Q: What is the starting design, and how does it sit?

A: It is a nanobody, numbered sequentially, against a bacterial nuclear transport factor 2 family protein.

Target: MQPEEIRAIIKQAGDAWVKEDAEAFASLFGQEGEFIVPGNRWVGRDTIRDVAEGFFKSYSNIKVEIKQIIIEGDRAAVEWYWEDREDATNRLNRADDAIVIEFKNDQIVRFREYIDTQTWGG

Starting nanobody: EVQLVESGGGLVQPGGSLRLSCAASGFTIRYATVAWFRQAPGKEREGVSGILSFIGATYYADSVKGRFTISSDNAKNTVYLQMNSLRPEDTAVYYCARASGNVDDYLDPDEYAYWGKGTLVTVSS

The nanobody's CDR1 and CDR2 loops cover a largely aromatic patch, with CDR3 and framework residues contributing at the edges. All structures and binding changes here are computed, not measured.

Q: Step one replaces R with F at position 30 and Y with L at 31, in CDR1. R30 lies against target F55, Y59 and W120 and salt-bridges D84. Y31 contacts V37, P38, I115 and W120, with a backbone hydrogen bond to N40. Does predicted binding improve?

A: No, predicted binding is far worse. No reliable pose emerges, perhaps because hydrophobic bulk cannot substitute for the salt bridge and tyrosine ring.

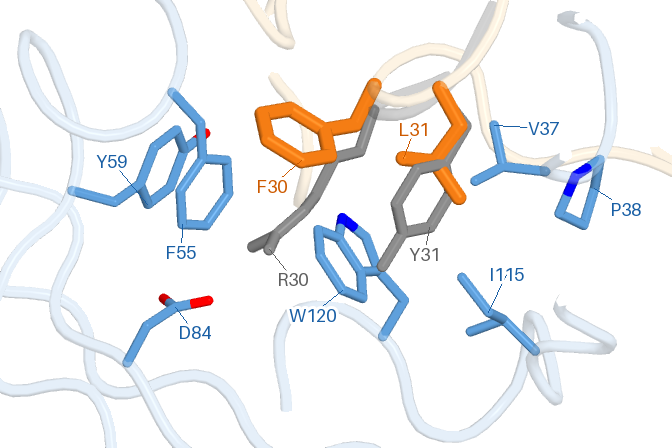
R to F at 30 and Y to L at 31 near target D84 and W120, with old side chains gray, new ones orange and target residues blue. Here and below, any dashes link polar atoms that lie close in one sampled model; the text counts only contacts that most of the models share.

Q: Step two changes CDR2: L to I at position 52 and I to L at 55. L52 grazes target N40 and W42, while I55 rests on V51. Is the interface damaged?

A: Yes, predicted binding suffers. L55 still meets V51, but the binder's Y31 loses P38 and its F54 loses F35. Altered branching may shift the neighbouring rings.

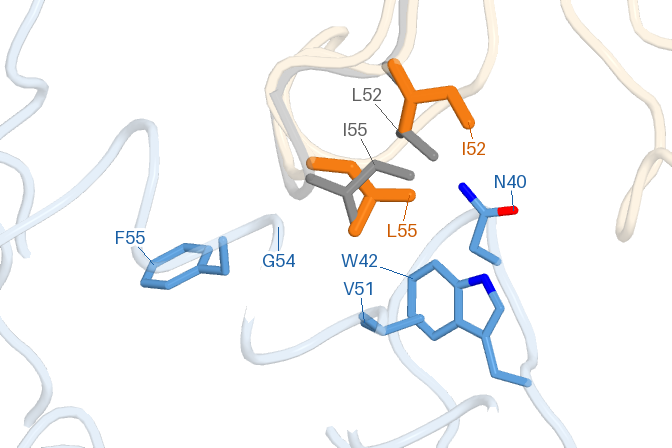
L to I at 52 and I to L at 55, near target N40, W42 and V51.

Q: Step three makes T to I at position 28 and Y to R at 31. T28 brushes target T117 and W120; Y31 covers V37, P38 and I115. Is this variant expected to bind less well?

A: Yes, it is predicted to bind much less well. The pose becomes uncertain; arginine plausibly suits that hydrophobic patch poorly.

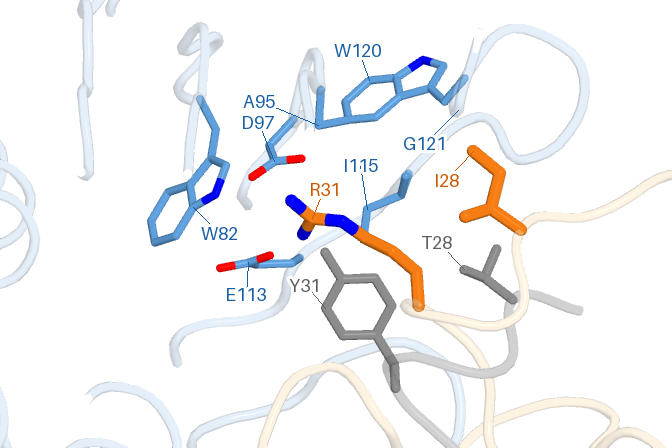
T to I at 28 and Y to R at 31, with target I115 and W120.

Q: Step four makes F to Y at position 54 and G to S at 56. F54 nestles among target F35, W42, V51 and F55; G56 skims G54 and S58. Does predicted binding improve?

A: Yes, predicted binding goes up, and this becomes the parent sequence, the best so far. Y54 contacts V37, W42 and F55. S56 hydrogen-bonds to S58 and the backbone of target G54, and touches K57. Its hydroxyl may anchor CDR2 to this helix, though either replacement could be responsible.

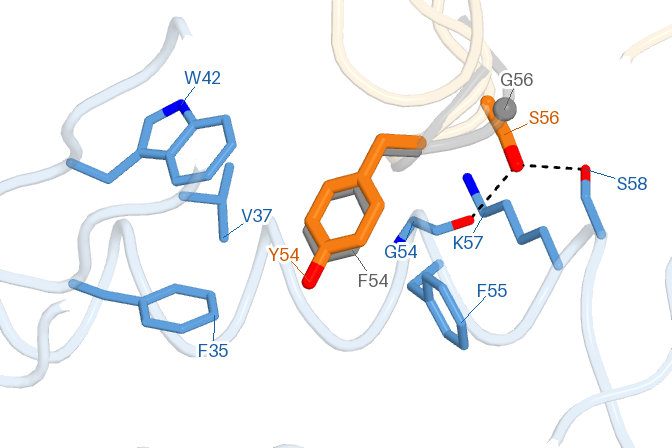
F to Y at 54 and G to S at 56, near target W42, F55 and S58.

Q: Step five makes Y to R at position 54 and N to D at 102. Y54 sits against target V37, W42 and F55. N102, in CDR3, touches N40 and R41, bonding to the latter's backbone. Is the interface damaged?

A: Yes, predicted binding suffers severely. No dependable pose appears. Placing a charge among aromatic rings is probably costly, and aspartate lacks asparagine's side-chain hydrogen-bond donor.

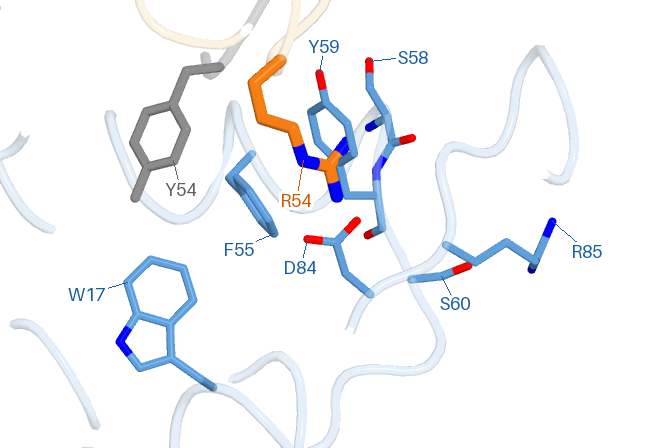
Y to R at 54, laid onto the earlier pose, near target W17, F55 and Y59.

Q: Step six makes Y to F at position 54, beside target F55, and I to Y at 55, which touches W42 and V51. Is this variant expected to bind less well than the parent sequence?

A: Yes, predicted binding is far weaker. F54 regains its original contacts and Y55 meets D50 and V51, but the binder's S53 loses a hydrogen bond to Y59. Since the start accommodates F54, the bulky ring at 55 is the likelier problem.

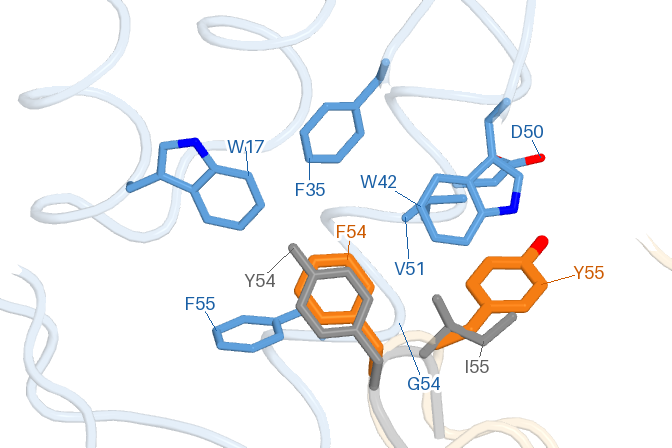
Y to F at 54 and I to Y at 55, near target W42, D50 and V51.

Q: Step seven makes I to M at position 55, against target W42 and V51, and S to D at 100, which has no steady contact. Does predicted binding improve?

A: Yes, predicted binding rises, giving a new parent sequence. M55 lies along D50 and V51, while D100 only grazes G39. The binder's Y54 gains V51 and a backbone hydrogen bond with F55. Flexible methionine may let that ring settle, although the replacements are not separated.

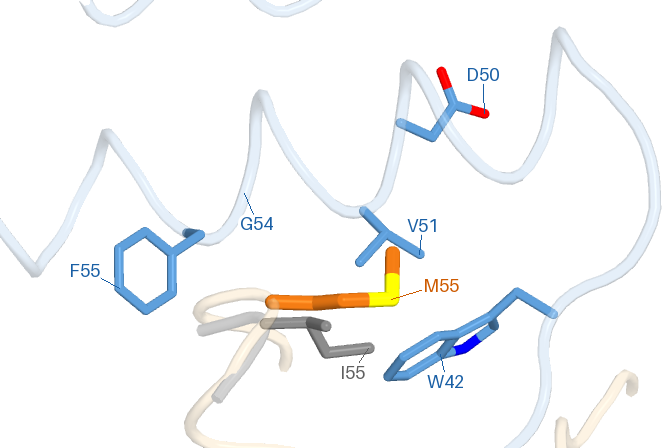
I to M at 55, near target W42, D50 and V51.

Q: Step eight makes R to L at position 30 and Y to N at 31. R30 pairs with target D84, and Y31 covers V37 and I115. Is the interface damaged?

A: Yes, predicted binding suffers greatly. The binder finds no convincing placement, probably reflecting the missing charge, the missing ring, or both.

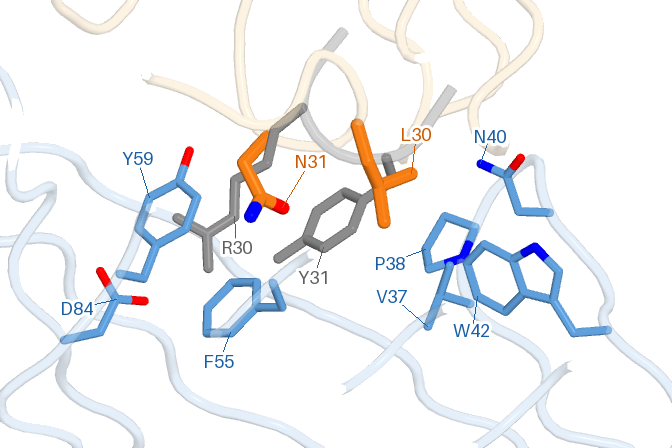
R to L at 30 and Y to N at 31, near target V37, P38 and D84.

Q: Step nine makes Y to N at position 54 and N to H at 102. Y54 contacts target W42, V51 and F55; N102 now touches W42, with a backbone hydrogen bond to N40. Is this variant expected to bind less well?

A: Yes, it is predicted to bind much more weakly. The pose is unresolved. Small, polar asparagine probably leaves the aromatic pocket underfilled; histidine's part is unclear.

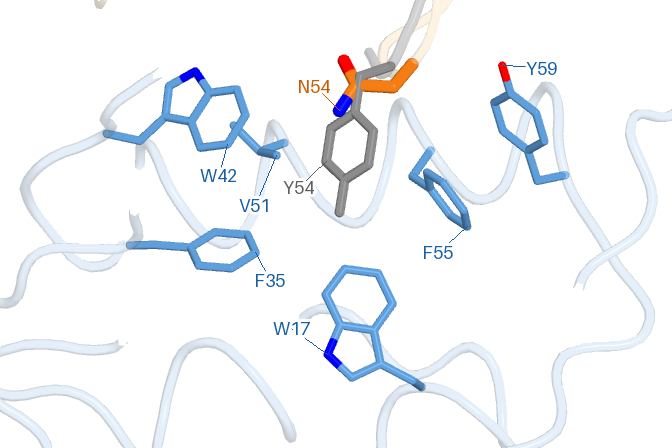
Y to N at 54, near target W42, V51 and F55.

Q: Step ten makes T to Y at position 28 and G to E at 101. T28 just reaches target T117, and G101 skims G39 and N40. Does predicted binding improve?

A: Yes, predicted binding goes up, and both enter the parent sequence. Y28 rests against T117 and W120, hydrogen-bonding to T117's side chain and backbone. E101 salt-bridges R41. Both longer side chains plausibly help by reaching underused surface.

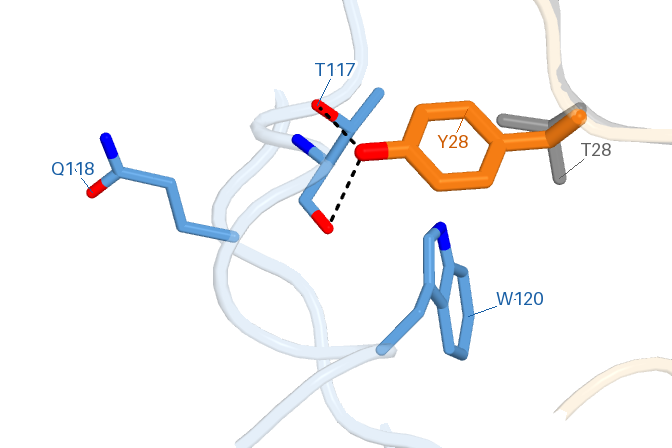
T to Y at 28, near target T117, Q118 and W120.

Q: Step eleven makes Y to Q at position 31 and N to G at 102. Y31 covers target V37 and I115; N102 hydrogen-bonds with N40, R41 and W42. Is the interface damaged?

A: Yes, predicted binding suffers badly. Q31 meets T117 instead, G102 merely brushes G39 and N40, and the binder's S53 loses its bond to Y59. Two anchors appear to loosen together.

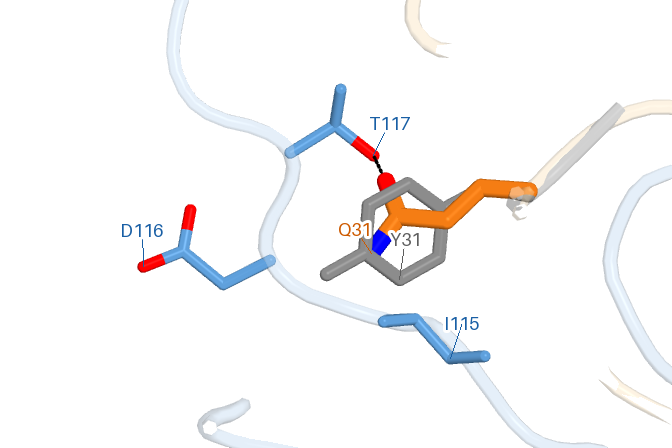
Y to Q at 31, with the old binder laid onto the new pose, near target I115, D116 and T117.

Q: Step twelve makes Y to D at position 28, which contacts target T117 and W120, and Y to F at 54, which contacts W42, V51 and F55. Is this variant expected to bind less well than the parent sequence?

A: Yes, predicted binding is weaker. F54 keeps the same contacts, but D28 makes no lasting ones, and the binder's R30 trades W120 for N93. That points toward position 28, without isolating it.

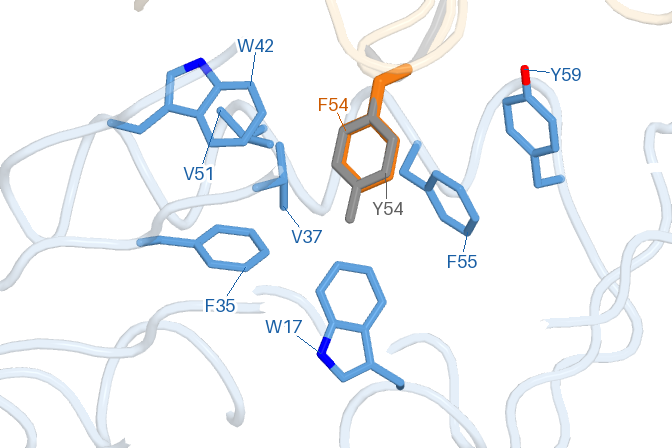
Y to F at 54, near target W42, V51 and F55.

Q: Step thirteen makes Y to M at position 54, in the aromatic pocket, and S to L at 56, which hydrogen-bonds to target G54 and S58. Does predicted binding improve?

A: No, predicted binding is far worse. M54 retains W42 and F55 but loses V51, while L56 hardly reaches S58. Leucine cannot supply serine's side-chain hydrogen bonds, which probably contributes.

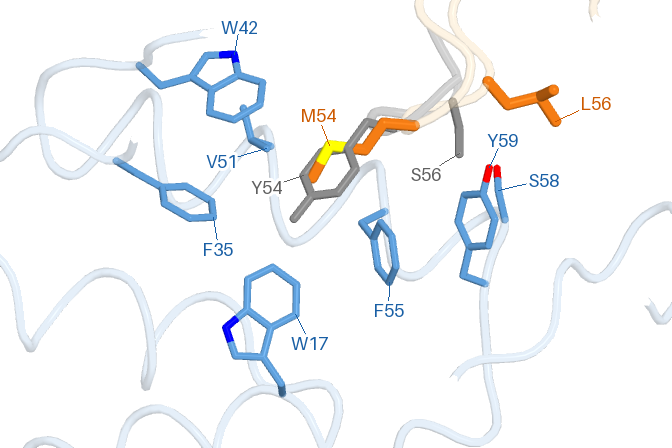
Y to M at 54 and S to L at 56, near target W42, F55 and S58.

Q: Step fourteen makes R to Y at position 30, the partner of target D84, and S to N at 56, bonded to G54 and S58. Is the interface damaged?

A: Yes, predicted binding drops sharply. No trustworthy pose remains. Tyrosine cannot form the salt bridge, and asparagine may be too large for serine's spot.

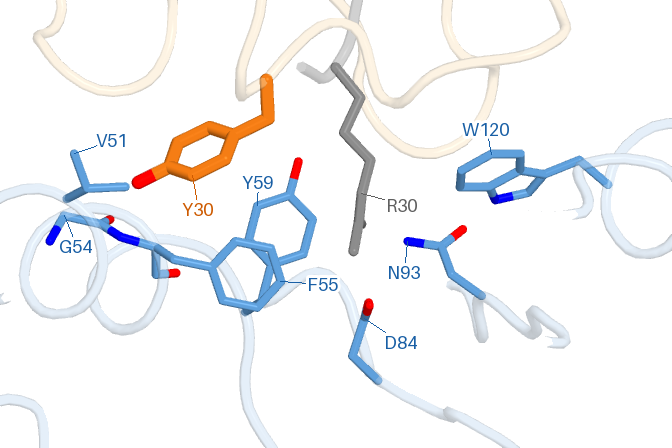
R to Y at 30, near target Y59, D84 and W120.

Q: Step fifteen makes Y to M at position 54, against target W42, V51 and F55, and N to W at 102, bonded to N40, R41 and W42. Is this variant expected to bind less well?

A: Yes, it is predicted to bind far less well. M54 swaps V51 for F35. W102 keeps the N40 bond and touches W42, but loses the hydrogen bonds to R41 and W42. The binder's S53 also loses its Y59 bond. Extra bulk seemingly cannot replace that polar network.

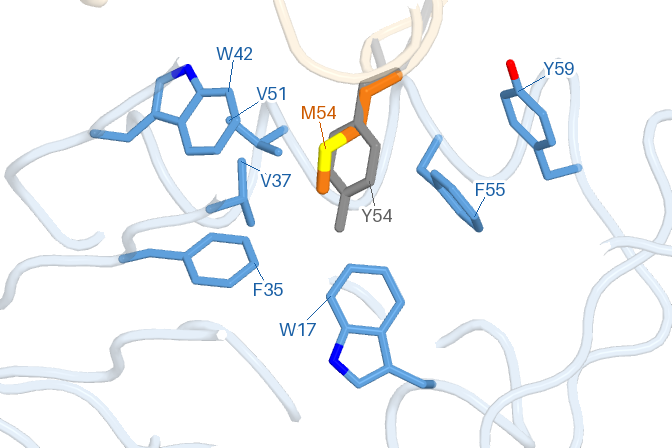
Y to M at 54, near target F35, W42 and F55.

Q: Which design is best overall?

A: The one from step ten, predicted to bind far better than the start, with a confidently modelled interface. Its new residues are Y28, Y54, M55, S56, D100 and E101.

Final nanobody: EVQLVESGGGLVQPGGSLRLSCAASGFYIRYATVAWFRQAPGKEREGVSGILSYMSATYYADSVKGRFTISSDNAKNTVYLQMNSLRPEDTAVYYCARADENVDDYLDPDEYAYWGKGTLVTVSS

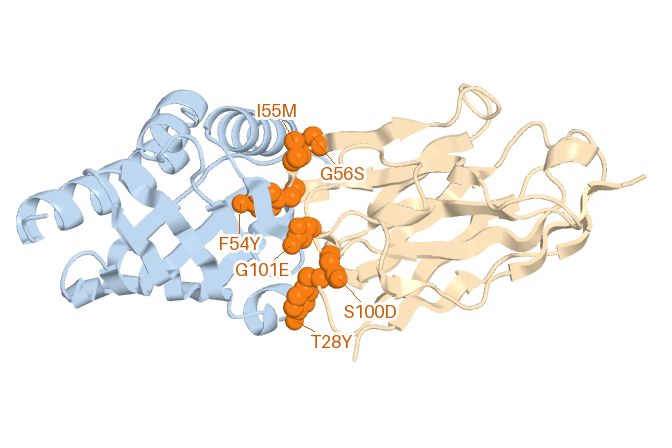
The final complex, with the target pale blue, the binder pale orange and changed side chains as orange spheres.

Q: What does this target want from a binder?

A: The predictions favor arginine at binder position 30 for target D84, tyrosine at 31 over V37 and I115, and an aromatic ring at 54 against W42 and F55. Around that core, they favor tyrosine at 28 for T117 and W120, flexible methionine at 55, serines at 53 and 56 for hydrogen bonds to Y59 and S58, glutamate at 101 for R41, and asparagine at 102 along the N40 to W42 strand.

They disfavor removing the charge at 30, losing the rings at 28, 31 or 54, adding a ring at 55, enlarging the serine at 56, or replacing N102. Because the replacements come in pairs, each single-position preference remains an inference.